User: The target is a DUF1934 domain-containing protein from Amphibacillus.

Target sequence: MRLGKFFVKINLQTEIDDGHDCQQTLVDAKGELIQTERQTVIRFNEVIDQQPDVATMVTIKSDQIAIKRSGGVEMVQQFRPKQITETIYRHQFGSIRMETQTQDFYYRPMTANGSAELKLNYRTKLDGEEERTHKLLLTIKEDNQ

Starting binder: MITFKELQKIFKRLKKSKNPEEAIEILDELLNQIAPFKGENGQALFEILKRLRRRFKRRRRRRRRRRR

Here is the predicted structure of the unmutated complex.
Amino acid sequence: MRLGKFFVKINLQTEIDDGHDCQQTLVDAKGELIQTERQTVIRFNEVIDQQPDVATMVTIKSDQIAIKRSGGVEMVQQFRPKQITETIYRHQFGSIRMETQTQDFYYRPMTANGSAELKLNYRTKLDGEEERTHKLLLTIKEDNQ
Amino acid sequence: MITFKELQKIFKRLKKSKNPEEAIEILDELLNQIAPFKGENGQALFEILKRLRRRFKRRRRRRRRRRR
Repeated sequence: MRLGKFFVKINLQTEIDDGHDCQQTLVDAKGELIQTERQTVIRFNEVIDQQPDVATMVTIKSDQIAIKRSGGVEMVQQFRPKQITETIYRHQFGSIRMETQTQDFYYRPMTANGSAELKLNYRTKLDGEEERTHKLLLTIKEDNQ
Repeated sequence: MITFKELQKIFKRLKKSKNPEEAIEILDELLNQIAPFKGENGQALFEILKRLRRRFKRRRRRRRRRRR
């Protein structure tokens, strides 16, 4: 495990299954990874038309993960094994309550080979309805240029 | 794929809409634009916009029933 601050390339793959369709998305971005003994913080934005879209911050601890999103929406989603957590997704046109049931997660920290990886599997409900299953893969590579 | 900047322009049009019919039309555009991108950021927004559209549909129905 390498401690410190790293400039990184991010590939975020998500798979969302709502029982009717399975949707996949891919995001490529540049960001920062800060790795300490107690936690890792990853920050990135998607740049479209030379302007940032949504600022995302992922905080990884041994027993939980938090994902904060800001920039047009505001939410902090918490992932704790074997627990259901709750957050409010806020937008200018309304808010909705999200329940998150964490199935599992796996994090491999930044190593000498210059890569890190987060896998996160969970289910969500919006206002207690419409369960969706999520698979999230965050691949992180040190950006030495 | 719709950009954040493009979404913001449509949001501004929605805020400036003059009647429920116009708002519903703009919301249909929004829902169609974001349906393919319902990943981590899109699903909650999609549901919020669907709810807003239903509210304008109810307002349109009430307005039509009140006319002389």

All structures and outcomes here are computed predictions, not binding measurements.

What happens with binder mutations Gln43 to Glu, Arg51 to Ile and Leu52 to Phe?

Reply: On the target, Gln43 hydrogen-bonds to Arg132, Arg51 contacts Ile96 and Asp127, and Leu52 touches Phe93. The design is predicted to bind far worse. No reliable pose emerges to explain why, and the starting binder remains the template.

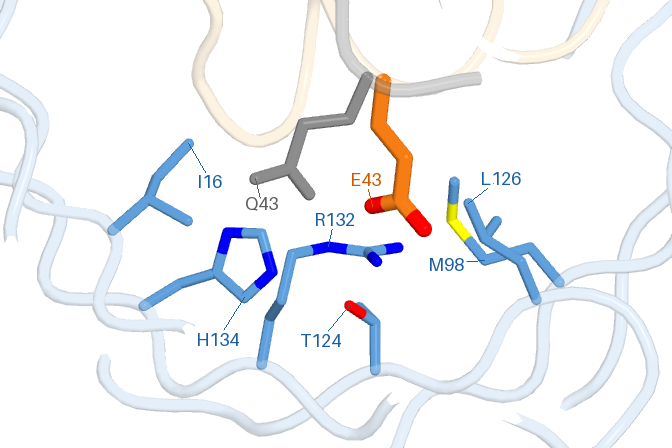
Gln43 to Glu, overlaid on the earlier pose near target Arg132, with the old side chain gray, the new orange and target residues blue. The close-ups each come from a single predicted structure, whose polar contacts are dashed; only those that persist from model to model count as bonds in the text.

User: Phe11 to Ile, Pro36 to Ser and Arg51 to Lys?

Reply: Phe11 rests on target His91 and Phe93, Pro36 is free, and Arg51 pairs with Asp127. Predicted binding is worse. Lys51 keeps the salt bridge but leaves target Ile96, and Ile11 leaves His91, so reduced packing may be responsible.

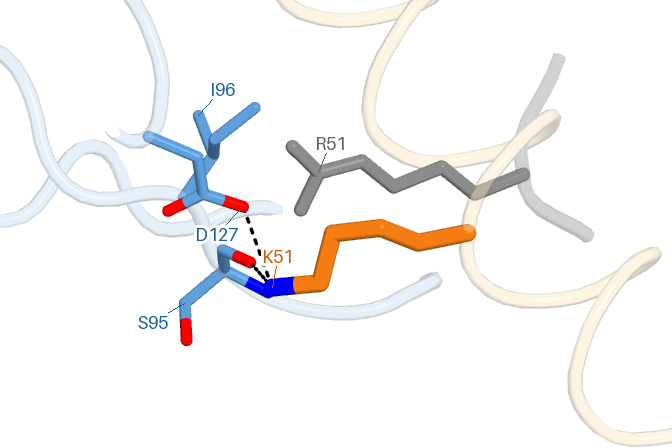
Arg51 to Lys beside target Ser95, Ile96 and Asp127.

User: Phe4 to Leu, Gln8 to Glu, Ala44 to Met and Glu47 to Ala?

Reply: These touch target Asp53, Gln92 (faintly), Tyr89 and Leu126, respectively. This design is predicted to bind better and becomes the template. Leu4 settles on the target's Gln50–Pro52 loop, while Met44 spans Tyr89, Ile96, Met98 and Leu126. Filling that hydrophobic patch plausibly helps, though no mutation is isolated.

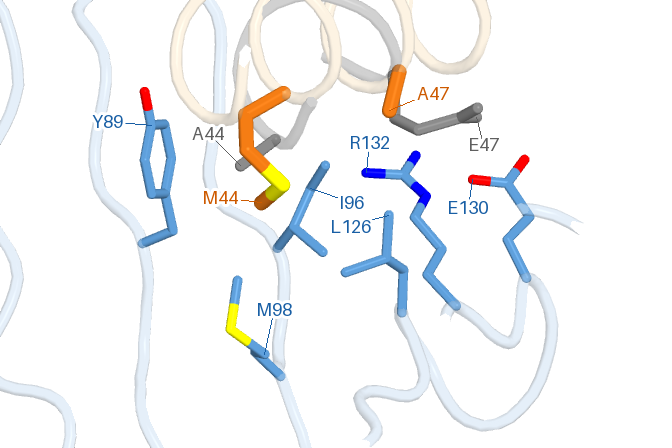
Ala44 to Met and Glu47 to Ala among target Tyr89, Ile96, Met98 and Leu126.

User: Leu4 to Glu, Leu14 to Phe, Glu40 to Arg and Leu49 to Ile?

Reply: Leu4 lies on that loop, Leu14 and Leu49 touch target Phe93, and Glu40 grazes Arg69. Predicted binding is about the same, so the template stays. Glu4 hydrogen-bonds to target Gln92, Phe14 loses contact, and Arg40 pairs with Glu46 but approaches the like-charged Arg69. Gains and losses may cancel.

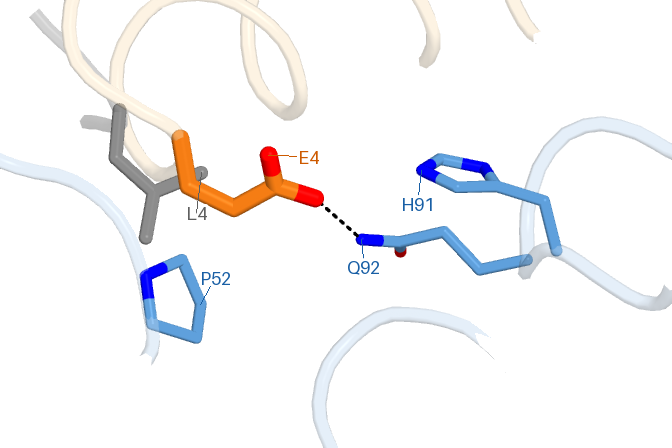
Leu4 to Glu near target Pro52 and Gln92, with the old binder overlaid on the new pose.

User: Leu7 to Ile, Lys38 to Asp and Leu52 to Gln?

Reply: Leu7 brushes target Gln50, Lys38 leans on Gln23, and Leu52 meets Phe93. The result is predicted to bind far worse. Asp38 leaves Gln23, but Ile7 reaches Phe93 and Gln52 hydrogen-bonds to its backbone, so the contacts hardly explain the drop.

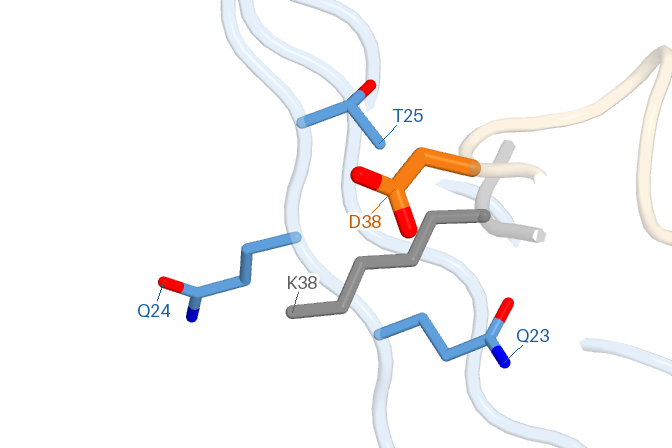
Lys38 to Asp near target Gln23 and Thr25.

User: Met1 to Ser, Leu4 to Ser and Phe11 to Asp?

Reply: Met1 and Leu4 cover the target's Gln50 loop, and Phe11 touches Phe93. The model predicts worse binding. Both serines barely reach the loop, and Asp11 puts a charge against an aromatic ring, probably a poor match.

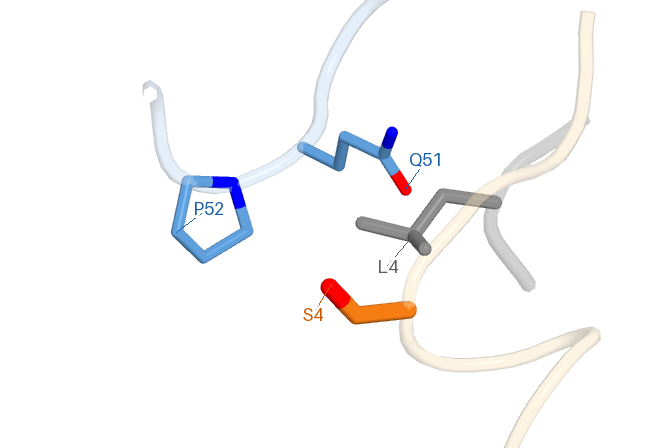
Leu4 to Ser near target Gln51 and Pro52, with the old binder overlaid on the new pose.

User: Ile2 to Asn, Phe11 to Thr and Leu49 to Trp?

Reply: Ile2 skims target Gln50, while the other two flank Phe93. This combination is predicted to bind far worse. Thr11 and Trp49 still touch Phe93, but binder Leu14 no longer does. Altered packing around that ring may contribute.

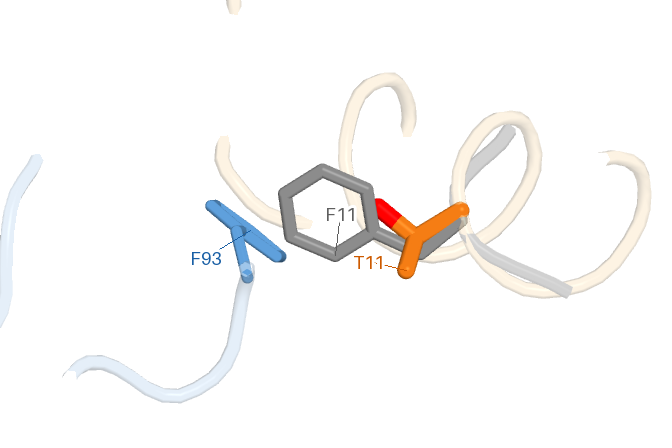
Phe11 to Thr beside target Phe93, with the old binder overlaid on the new pose.

User: Pro36 to Asp, Asn41 to Tyr and Arg67 to Leu?

Reply: Only Asn41 makes steady contact, a hydrogen bond to target Tyr89. Predicted binding is better, making this the template. Tyr41 packs against target Ile48, Val54 and Val73 and hydrogen-bonds to Glu46 and Arg69. A ring with a polar tip seems suited to this mixed pocket, and the other two positions still touch nothing steadily.

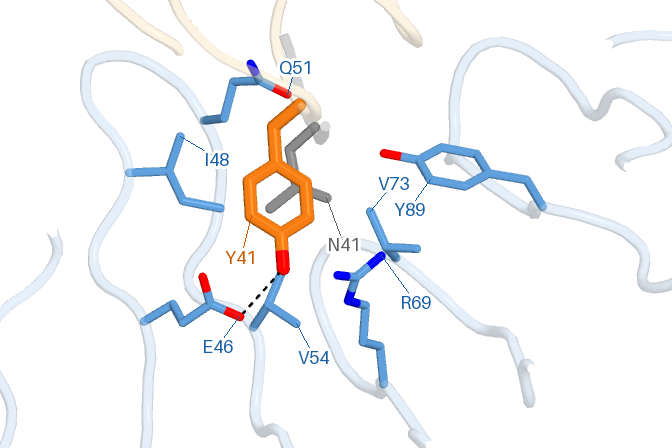
Asn41 to Tyr among target Glu46, Ile48, Val54, Arg69 and Val73.

User: Gln43 to Glu, Ala47 to Gln and Leu52 to Met?

Reply: Gln43 hydrogen-bonds to target Gln23 and Arg132, Ala47 grazes Leu126, and Leu52 grazes Phe93. The prediction is far worse binding, with a shifted pose. Glu43 loses both bonds and rests on target Ile16. Both designs containing it fare badly, suggesting that neutral glutamine fits better.

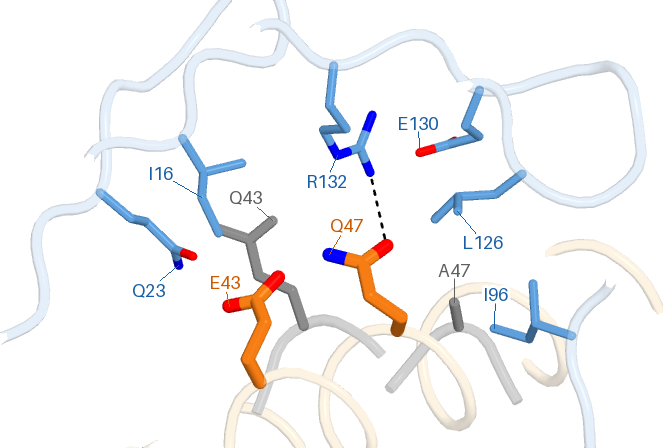
Gln43 to Glu and Ala47 to Gln near target Ile16, Gln23, Leu126 and Arg132.

User: Phe37 to Thr, Lys38 to Val, Gly39 to Val and Leu45 to Ile?

Reply: Phe37 contacts target Gln50 and Gln51, Lys38 brushes Gln23, Gly39's backbone bonds to Gln23, and Leu45 meets His91 and Phe93. The design is predicted to bind far worse and has no dependable pose. Three adjacent beta-branched residues might distort the binder's loop.

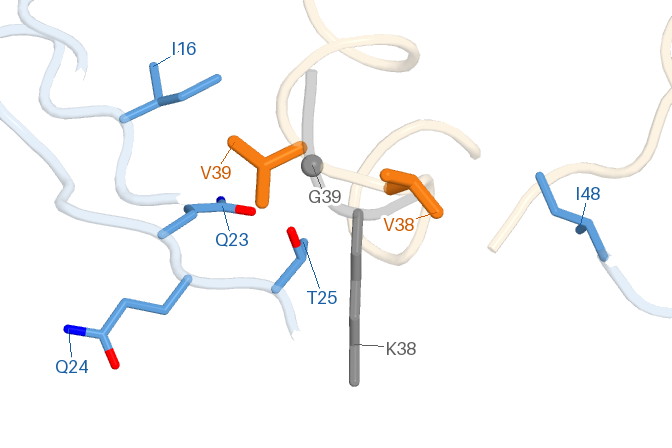
Gly39 to Val and Lys38 to Val near target Gln23 and Thr25.

User: Glu8 to Asp, Glu40 to His, Tyr41 to Phe and Gly42 to Asp?

Reply: Glu8 bonds to target Gln92, Glu40 pairs with Arg69, Tyr41 fills its pocket, and Gly42 skims Gln51. Far worse binding is predicted. The pose moves and all four lose contact. The missing tyrosine hydroxyl could matter, as could crowding at position 42.

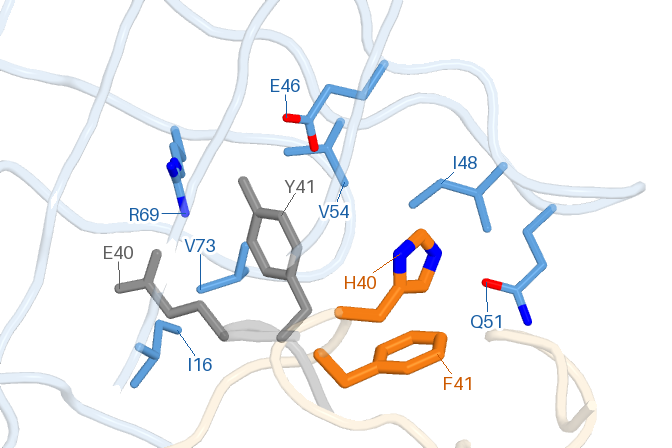
Tyr41 to Phe and Glu40 to His near target Glu46, Val54 and Arg69.

User: Met1 to Gly, Tyr41 to His, Met44 to Gln and Arg51 to Lys?

Reply: Their target partners include Gln50, Glu46 and Arg69, Met98, and Ile96 and Asp127, respectively. This one is predicted to bind worse. His41 lacks tyrosine's hydrogen bonds, Gln44 loses Met98, and Lys51 again leaves Ile96, probably loosening the fit.

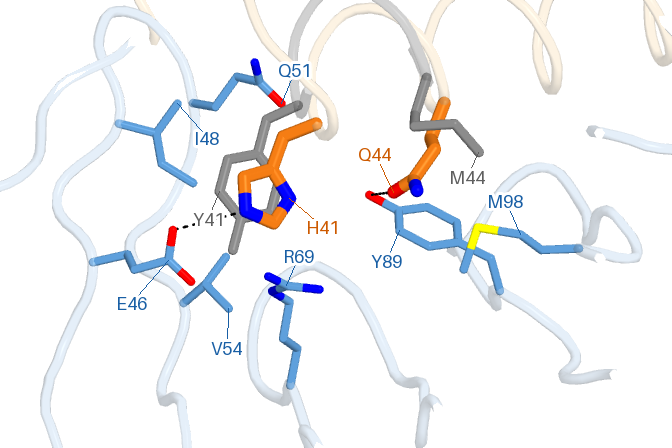
Tyr41 to His and Met44 to Gln near target Glu46, Arg69, Tyr89 and Met98.

User: Ile2 to Val, Glu8 to Asp and Arg54 to Lys?

Reply: Ile2 grazes target Gln50, Glu8 bonds to Gln92, and Arg54 brushes Glu129 and Glu130. Binding is predicted to be worse. Asp8 and Lys54 lose contact, perhaps through shorter reach, and binder Glu40 loses its salt bridge.

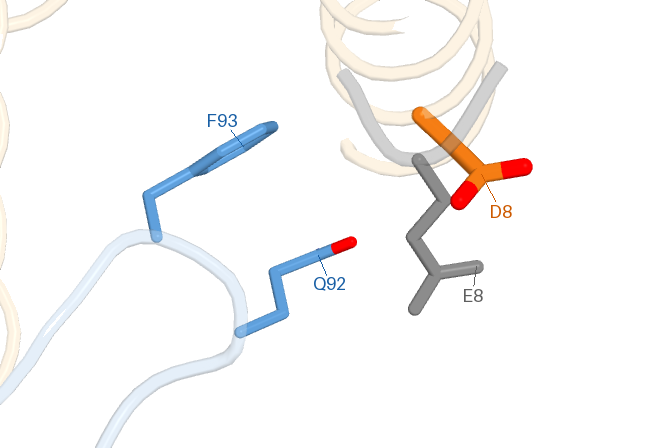
Glu8 to Asp near target Gln92 and Phe93.

User: Glu40 to Leu, Ile48 to Tyr and Arg51 to Pro?

Reply: Glu40 pairs with target Arg69, binder Ile48 sits on Tyr89, Gly94 and Ile96, and Arg51 meets Ile96 and Asp127. The design is predicted to bind far worse. The pose shifts, bringing Leu40 onto target Val27 and Tyr48 off Tyr89. Proline likely disrupts the helix, and tyrosine may be too bulky.

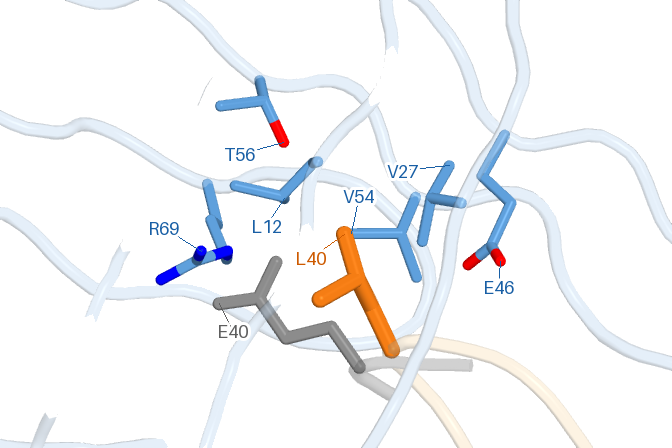
Glu40 to Leu near target Val27, Glu46 and Val54, with the old binder overlaid on the new pose.

User: Leu49 to Phe, Arg51 to Met and Leu52 to His?

Reply: Leu49 touches target Phe93, Leu52 barely does, and Arg51 contacts Ile96 and Asp127. Better binding is predicted, so this becomes the template. Phe49 packs against Phe93, and His52 bonds to its backbone. Met51 retains Ile96 while binder Arg54 takes over the Asp127 salt bridge, suggesting position 51 needs packing more than charge.

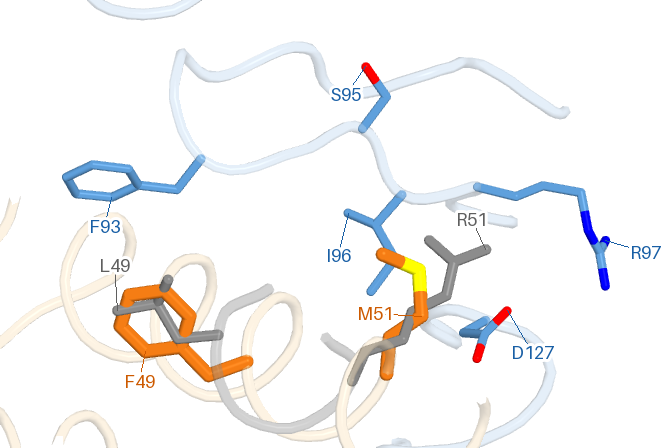
Arg51 to Met and Leu49 to Phe near target Phe93, Ile96 and Asp127.

User: Thr3 to Ser, Ile48 to Ser and Phe49 to Val?

Reply: Thr3 skims target Gln50, binder Ile48 covers Tyr89, His91, Gly94 and Ile96, and Phe49 meets Phe93. This is predicted to bind far worse, in a displaced pose. Ser48 hydrogen-bonds to His91 but loses Tyr89, and Val49 leaves Phe93. The smaller side chains probably underfill the interface.

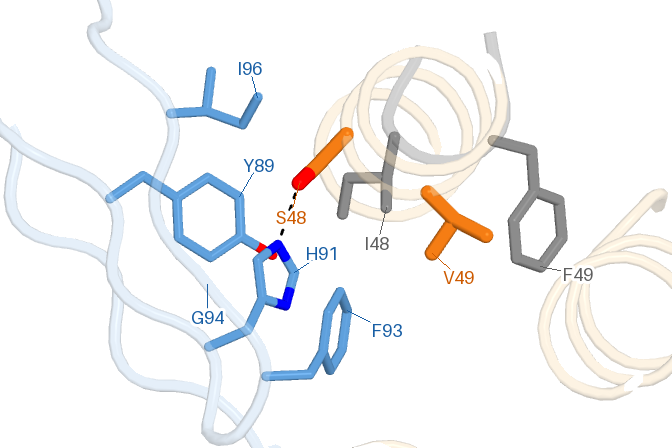
Ile48 to Ser and Phe49 to Val near target Tyr89, His91, Phe93 and Ile96.

User: Which design is best overall, and what does this target want?

Reply: The template that gains Phe49, Met51 and His52 is best, predicted to bind far better than the start. It also carries Leu4, Glu8, Asp36, Tyr41, Met44, Ala47 and Leu67.

Final binder: MITLKELEKIFKRLKKSKNPEEAIEILDELLNQIADFKGEYGQMLFAIFKMHRRRFKRRRRRRRRRLR

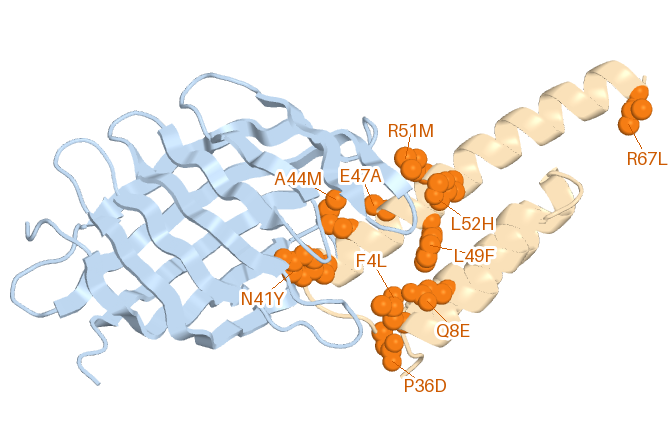
The final complex, with the target pale blue, the binder pale orange and side chains that differ from the start as orange spheres.

Mutations come in groups, so individual preferences are inferences. The predictions favor a binder helix with hydrophobic Met44, Ile48 and Met51 over the target's Tyr89, Ile96, Met98 and Leu126, and Tyr41 combining packing with hydrogen bonds to target Glu46 and Arg69. They also favor surrounding target Phe93 with binder Leu4, Leu7, Phe11, Leu45 and Phe49. At the edges, binder Gln43 bonds to Arg132, Glu40 pairs with Arg69, and Lys50 and Arg54 meet the acidic Asp127–Glu130 loop.

The predictions disfavor designs that shrink binder Phe11 or Tyr41, replace Ile48 with a small polar or bulky residue, put glutamate at 43 or proline in the helix, or crowd the loop at Gly39.